# Shaping a nanobody against a Phytophthora DUF4219 protein

The starting design is a nanobody (VHH) that the prediction cannot place with confidence on its target, a DUF4219 domain-containing protein from Phytophthora. Every structure and outcome here is computed, and none comes from a binding experiment.

Target sequence, possibly one domain of the protein: MMKWNSEKDFDGTNYTAWKTRVRAVMEANDLWDIATLRERPPRSGSRHDEDKFWHRERKAKAFLLETLTDDLVVSVGAKRYAYQVLEYLEQTYEAKTWGKSSGNA

Starting nanobody: QVQLVESGGGLVQAGGSLRLSCAASGSTSDTIVTGWYRQAPGKQRELVATIMSDDDTVYADSVKGRFTISRDNAKNTVYLQMNSLKPEDTAVYYCRHRIYEDDDLVDYWGQGTQVTVSS

Predicted structure:
Amino acid sequence: MMKWNSEKDFDGTNYTAWKTRVRAVMEANDLWDIATLRERPPRSGSRHDEDKFWHRERKAKAFLLETLTDDLVVSVGAKRYAYQVLEYLEQTYEAKTWGKSSGNA
Amino acid sequence: QVQLVESGGGLVQAGGSLRLSCAASGSTSDTIVTGWYRQAPGKQRELVATIMSDDDTVYADSVKGRFTISRDNAKNTVYLQMNSLKPEDTAVYYCRHRIYEDDDLVDYWGQGTQVTVSS
């Protein structure tokens, strides 16, 4: 079971650090490629292969939601796929991160 | 090989409206997000609006309620309707497409169209 420290939840202010931690956990669990659309559903696979893919897709999305504060879960929870959650967060917050400036320390 | 052409920019008085178009040519299947960005002289390029593959949208706070992004898939075109324009909206506006190509995500940018809002 993937573990996440809720003290590190994304609240809209530390996008780069949050994404770095999320990527590390998801890569360790073979979920990052699904979450970034680098792995797509099998086009002509068996039902077994499709069921395995959709199980991993649900795990990827569930993990992403676990890493967000409640307000953000409300904003993205209805999205169908993990990559849609990540794209929304990137479009909304990547340029606005408080930790992006090198002079901020 | 995708080419993006922005159009619809120009000079407009404050309070006016413009509609920008971003026409795409080439293979645009698997486009996952399209957006409008702007850059004013001496400033960094900033996000204005995006439309994602599920038609969800994101707007910069400074344009919410005034600008609307939309897509016409039959014409392979994305629009930015800009209402209640202000002098601070003056910038070059760029269209960006993120497209899934050959197992990779690729960004394409248009050449830009100038929007000038006079007070």

Residues are numbered sequentially along each chain, not by an antibody scheme. Every swap is made in the parent, meaning the best nanobody so far. CDR1, CDR2 and CDR3 are its variable loops, and the framework is the scaffold beneath them.

## Trial 1

Q: What happens with aspartate in place of Ser53, in CDR2?

A: Predicted affinity increases, and this design becomes the parent. The nanobody now has a defined position, with Asp53 lying against the target's Tyr83 and hydrogen-bonding to that residue and its helix neighbour Gln84. A carboxylate reaches farther than serine's hydroxyl and readily accepts hydrogen bonds, which may anchor the loop.

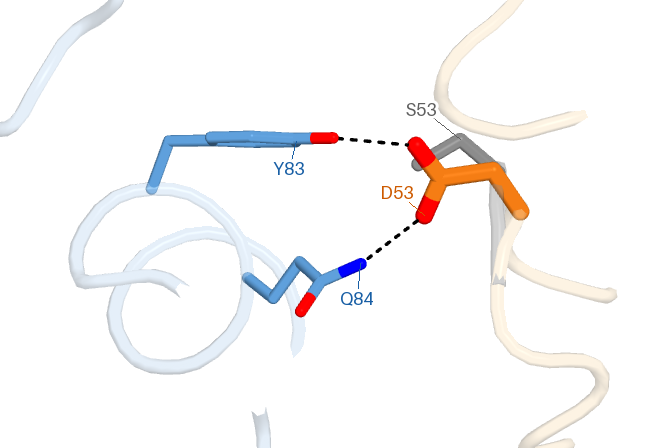
Aspartate (orange) in place of Ser53 (gray), with the target's Tyr83 and Gln84 (blue). The close-ups each come from a single predicted structure, whose polar contacts are dashed; the text counts only contacts that most of the models share.

## Trial 2

Q: How does leucine fare in place of Val58, in CDR2?

A: It is inferior by the score, so the parent stays. Val58 rests against the target's Tyr88, Gln91 and Thr92, whereas leucine misses Tyr88. The binder's Asp56 also loses its packing with that ring, and its Val33 parts from target Gln91. Leucine branches farther from the backbone than valine, a shape that may fit this helix less well.

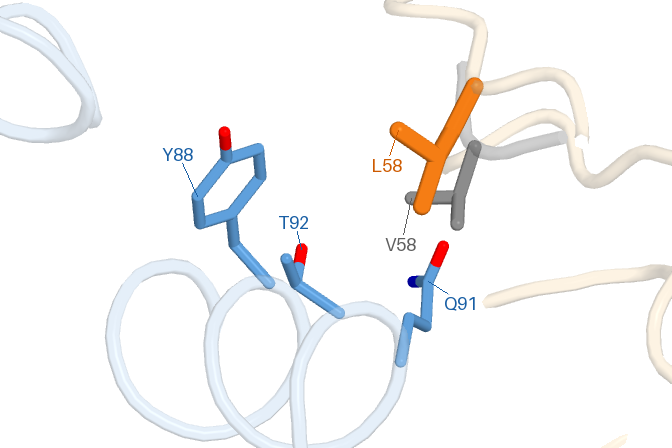
Leucine in place of Val58, with the target's Tyr88, Gln91 and Thr92.

## Trial 3

Q: What follows from proline in place of Asp56 (CDR2) and serine in place of Tyr100 (CDR3)?

A: Predicted affinity is far lower, no reliable placement emerges, and neither swap is kept. In the parent, Asp56 forms a salt bridge with the target's Lys79 and touches its Tyr88. Tyr100 packs against and hydrogen-bonds to the target's Leu37 and Arg40. Proline removes a charge and restricts the backbone, while serine removes an aromatic ring, so either could be responsible.

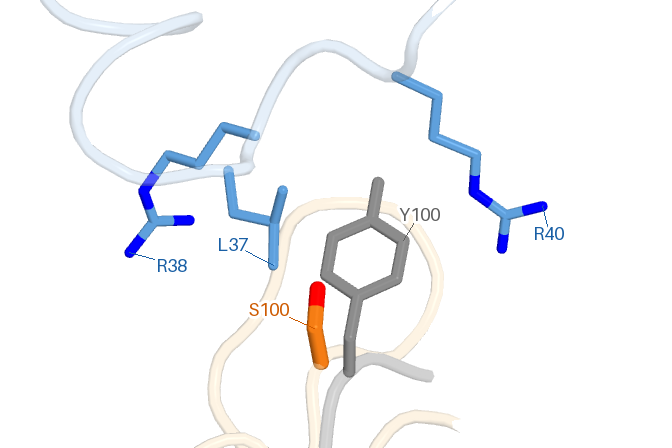
Serine in place of Tyr100, overlaid on the parent's pose, with the target's Leu37, Arg38 and Arg40.

## Trial 4

Q: What about asparagine in place of Thr50 and tyrosine in place of Asp54, both in CDR2?

A: Predicted affinity decreases sharply, and the parent stands. Thr50 only grazes the target's Gln91, while Asp54 pairs with the target's positively charged Lys79. A bulky, neutral tyrosine cannot supply that salt bridge. The variant has no dependable position, however, and the two swaps' effects cannot be separated.

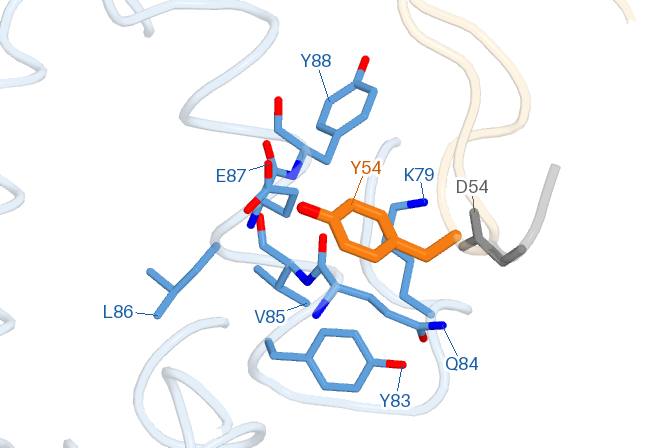
Tyrosine in place of Asp54, overlaid on the parent's pose, with the target's Lys79 and Tyr83 through Tyr88.

## Trial 5

Q: What is the effect of arginine in place of Asp54 (CDR2) with glutamate in place of Asp104 (CDR3)?

A: The pair is far inferior by the score and is dropped, its placement uncertain. The parent's Asp54 and Asp104 form salt bridges with the target's Lys79 and Arg38, respectively. Glutamate preserves the negative charge, but arginine would bring a positive one near the lysine. That reversal is the likelier cause, though this trial does not isolate it.

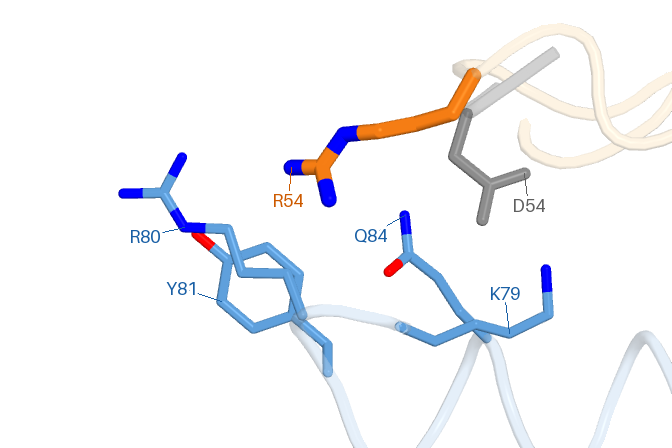
Arginine in place of Asp54, overlaid on the parent's pose, with the target's Lys79, Arg80, Tyr81 and Gln84.

## Trial 6

Q: How does the design respond to glycine in place of Asp53, in CDR2?

A: Predicted affinity is much lower, so aspartate stays. Glycine has no side chain to hydrogen-bond with the target's Tyr83 and Gln84, and the nanobody no longer settles into a clear position. Serine gives no clear position either, which supports the idea that Asp53 is an anchor.

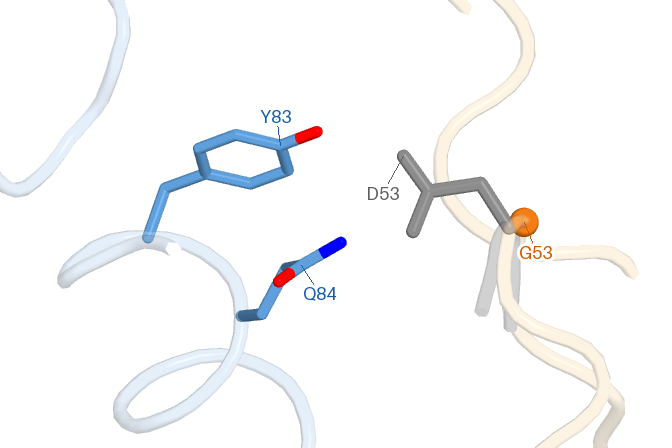
Glycine in place of Asp53, overlaid on the parent's pose, with the target's Tyr83 and Gln84.

## Trial 7

Q: What happens with tyrosine in place of Arg96 and phenylalanine in place of Leu105, both in CDR3?

A: Predicted affinity is higher, and both swaps carry forward. Residue 96 only brushes the target's Gln91, before and after. Leu105 scarcely reaches the target's Thr36 and Leu37, whereas phenylalanine packs against its Leu37 and Glu87. The nanobody shifts, and target Gln84 loses its packing with binder Met52 and its hydrogen bond with binder Asp53. The broader ring at 105 plausibly fills a gap, but the gain belongs to the pair.

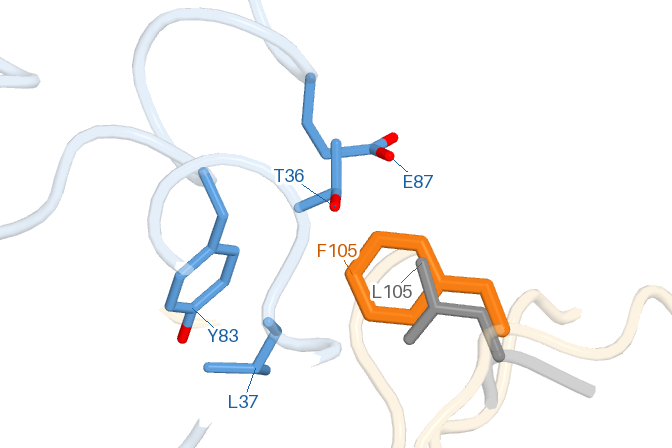
Phenylalanine in place of Leu105, with the target's Thr36, Leu37, Tyr83 and Glu87.

## Trial 8

Q: What comes of leucine in place of Met52 and isoleucine in place of Val58, both in CDR2?

A: The design is superior by the score and becomes the parent. Met52 touches the target's Glu87 and Tyr88, and Val58 the target's Tyr88, Gln91 and Thr92. Both replacements pack against Tyr88 alone. Binder Asp53 regains its hydrogen bond to target Gln84, while binder Leu47 loses touch with target Gln91.

Isoleucine, like valine, branches next to the backbone, which may preserve the Tyr88 contact that leucine at 58 loses. Neither swap can be credited separately.

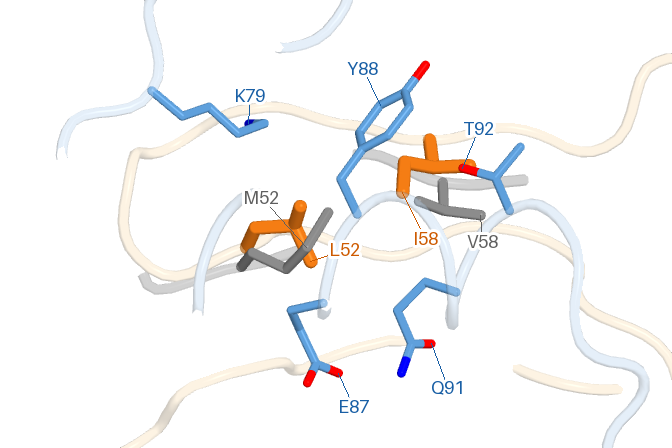
Isoleucine in place of Val58 and leucine in place of Met52, with the target's Lys79, Glu87, Tyr88, Gln91 and Thr92.

## Trial 9

Q: How do glycine in place of Tyr100 and serine in place of Asp103 fare in CDR3?

A: Predicted affinity decreases greatly, and both are discarded. Tyr100 lies against the target's Leu37 and Arg40 and hydrogen-bonds to the Leu37 backbone, while glycine hardly reaches Arg40. Serine trades Asp103's salt bridge with Arg40 for a backbone hydrogen bond with target Arg38. Elsewhere, binder Phe105 gains target Thr36, and binder Ile32 loses target Tyr83. The new contacts apparently cannot replace a ring and a charge together.

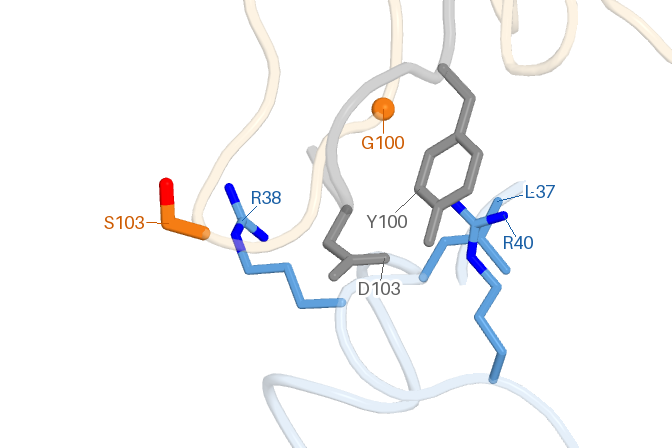
Glycine in place of Tyr100 and serine in place of Asp103, with the target's Leu37, Arg38 and Arg40.

## Trial 10

Q: What about leucine in place of Val33 (CDR1) and tryptophan in place of Asp56 (CDR2)?

A: This variant is far inferior by the score, cannot be placed reliably and is set aside. Val33 sits against the target's Glu87 and Gln91, and Asp56 pairs with the target's Lys79. Both swaps add bulk and tryptophan removes a charge, so crowding, the missing salt bridge or both may be responsible.

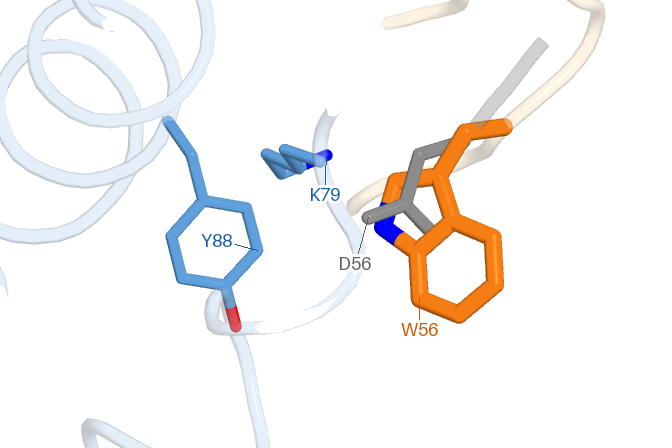
Tryptophan in place of Asp56, overlaid on the parent's pose, with the target's Lys79 and Tyr88.

## Trial 11

Q: What follows from tryptophan in place of Leu52 (CDR2) and arginine in place of Tyr100 (CDR3)?

A: Predicted affinity is far lower, with no convincing arrangement of the complex, and the parent remains. Tryptophan may be too large for leucine's spot beside the target's Tyr88. Arginine would add positive charge where Tyr100 meets the target's Leu37 and Arg40. Each swap's share is unresolved here.

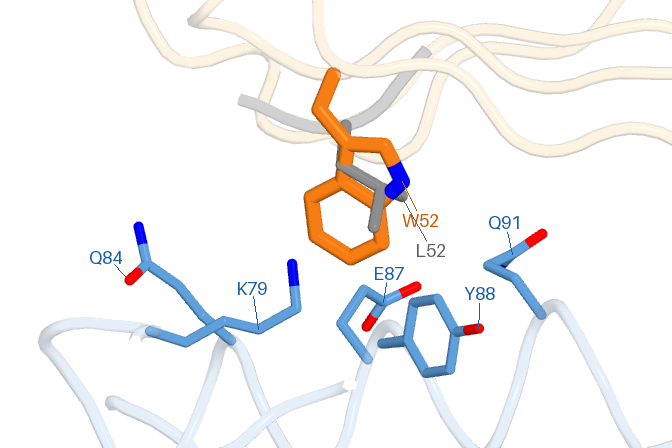
Tryptophan in place of Leu52, overlaid on the parent's pose, with the target's Lys79, Gln84, Glu87, Tyr88 and Gln91.

## Trial 12

Q: What does asparagine do in place of Asp104, in CDR3?

A: Predicted affinity is about the same, and the parent is retained. The salt bridge with the target's Arg38 becomes a hydrogen bond from a neutral amide of similar size. The charge at this position therefore seems dispensable.

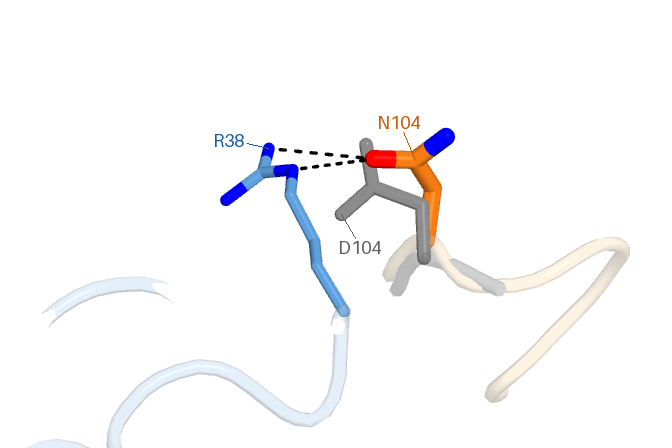
Asparagine in place of Asp104, with the target's Arg38.

## Trial 13

Q: What does glutamate do in place of Asp104, this time alone?

A: Predicted affinity is essentially unchanged, and aspartate stays. The longer side chain only skims the target's Arg38, so the original salt bridge appears to contribute little. This also points toward arginine at 54 as the problem in trial 5, although that trial has a different parent.

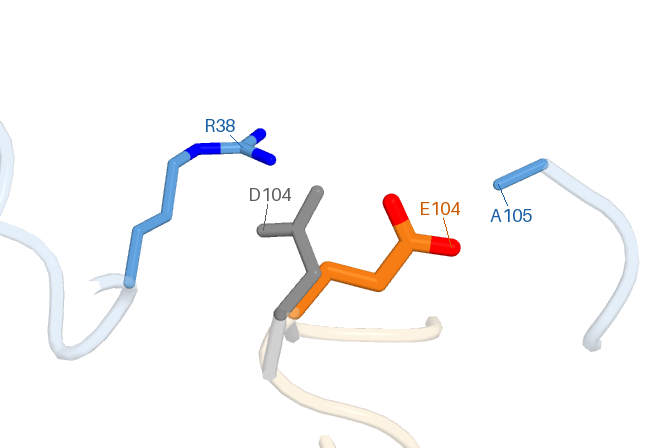
Glutamate in place of Asp104, with the target's Arg38 and Ala105.

## Trial 14

Q: How does asparagine fare in place of Phe105, in CDR3?

A: Predicted affinity decreases, so phenylalanine is kept. Packing against the target's Leu37 gives way to a hydrogen bond with the backbone of its Thr36. Binder Ile32 now reaches Leu37, but binder Tyr100 loses its hydrogen bond to that residue's backbone. This patch seems to prefer a large nonpolar surface to a small polar group.

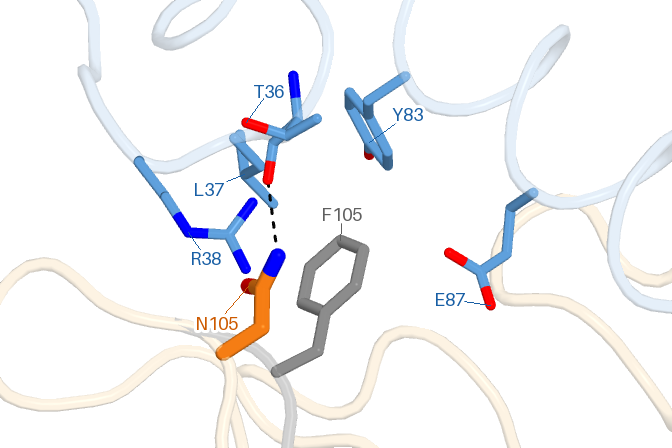
Asparagine in place of Phe105, with the target's Thr36, Leu37, Arg38, Tyr83 and Glu87.

## Trial 15

Q: What happens with valine in place of Thr50, in CDR2?

A: Predicted affinity is much lower, the placement becomes uncertain, and threonine stays. Its faint contact with the target's Gln91 does not explain this. Valine has nearly the same shape, so threonine's hydroxyl may matter, perhaps by supporting the loop. Asparagine at this position may thus have contributed in trial 4.

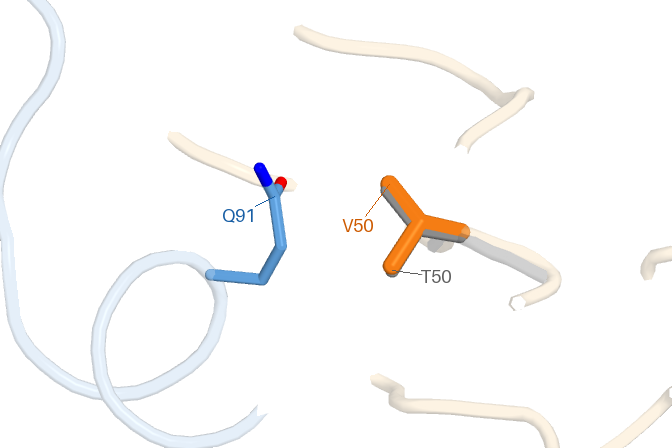
Valine in place of Thr50, overlaid on the parent's pose, with the target's Gln91.

## Trial 16

Q: What is the effect of arginine alone in place of Tyr100, in CDR3?

A: It is inferior by the score and is not kept. Arginine retains the packing with the target's Leu37 and Arg40 and the hydrogen bond to the Leu37 backbone, but its positive charge lies near Arg40 and probably repels it. Binder Ile32 also loses target Tyr83. New contacts from the binder's Arg45 and Tyr94 to the target's Thr97 and Trp98, respectively, do not make up the difference.

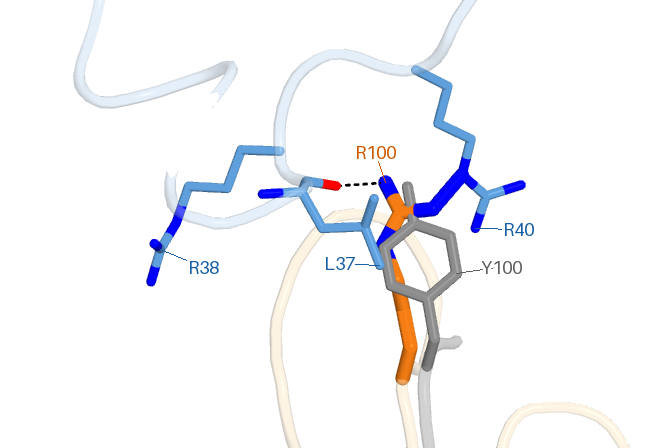
Arginine in place of Tyr100, with the target's Leu37, Arg38 and Arg40.

## Trial 17

Q: What comes of phenylalanine in place of Leu52 (CDR2) and methionine in place of Phe105 (CDR3)?

A: Predicted affinity decreases steeply, and the parent stands. Methionine still touches the target's Leu37, but residue 52 leaves the target's Tyr88 for its Tyr83, Gln84 and Glu87, and the nanobody shifts. Target Gln91 exchanges the binder's Val33 and Tyr37 for its Leu47 and Thr50, while binder Ile32 trades target Glu87 for Leu37. As in trial 11, an aromatic ring at 52 may be too bulky, though neither trial isolates it.

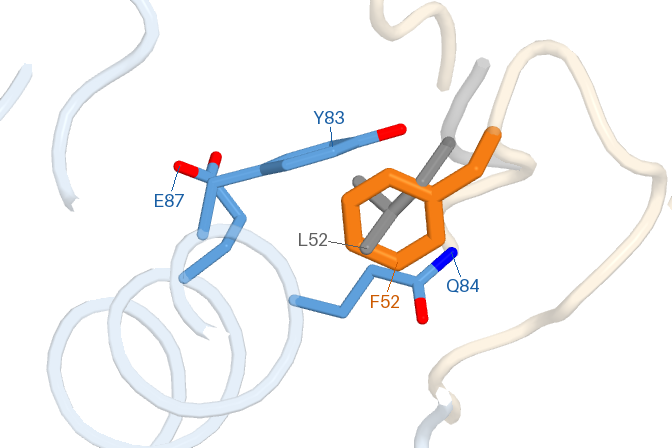
Phenylalanine in place of Leu52, with the parent overlaid on the new pose beside the target's Tyr83, Gln84 and Glu87.

## What this target wants

The best design is the one from trial 8, carrying Leu52, Asp53, Ile58, Tyr96 and Phe105. Its predicted affinity is far higher than the starting design's, and its interface is modelled with moderate confidence.

Final nanobody: QVQLVESGGGLVQAGGSLRLSCAASGSTSDTIVTGWYRQAPGKQRELVATILDDDDTIYADSVKGRFTISRDNAKNTVYLQMNSLKPEDTAVYYCYHRIYEDDDFVDYWGQGTQVTVSS

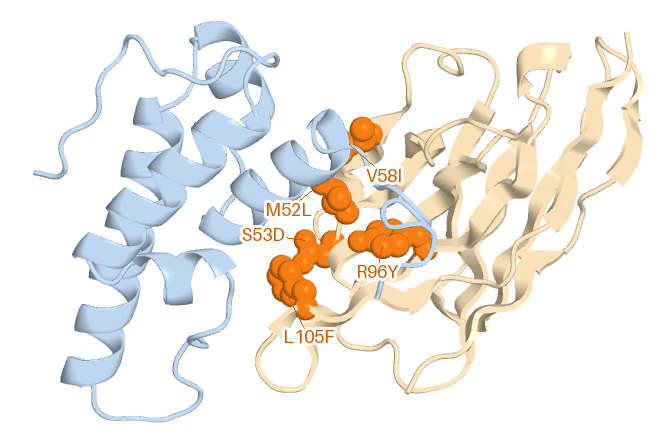
The whole final complex, with the target pale blue, the binder pale orange and side chains that differ from the start as orange spheres.

In CDR2, the predictions most clearly favor aspartate at 53, hydrogen-bonded to the target's Tyr83 and Gln84, and threonine at 50, despite its slight contact. Paired swaps suggest keeping aspartates at 54 and 56 for the target's Lys79, with leucine at 52 and isoleucine at 58 against its Tyr88.

In CDR3, they favor aromatic rings at 100 and 105 around the target's Leu37, and possibly a negative charge at 103 for its Arg40. Position 104 accepts aspartate, asparagine or glutamate.

The binder's Ile32, Val33, Tyr37 and Arg98 also line the target's helix, with Arg98 forming salt bridges to its Glu87 and Glu90. Framework Gln44 and Trp109 meet the target's Thr97 and Trp98. None of these positions is tested alone.

The predictions disfavor glycine or serine at 53, valine at 50, leucine at 58, positive charge at 100 and a small polar residue at 105. Less directly, they also argue against aromatic bulk at 52 and against removing the negative charges that face the target's Lys79.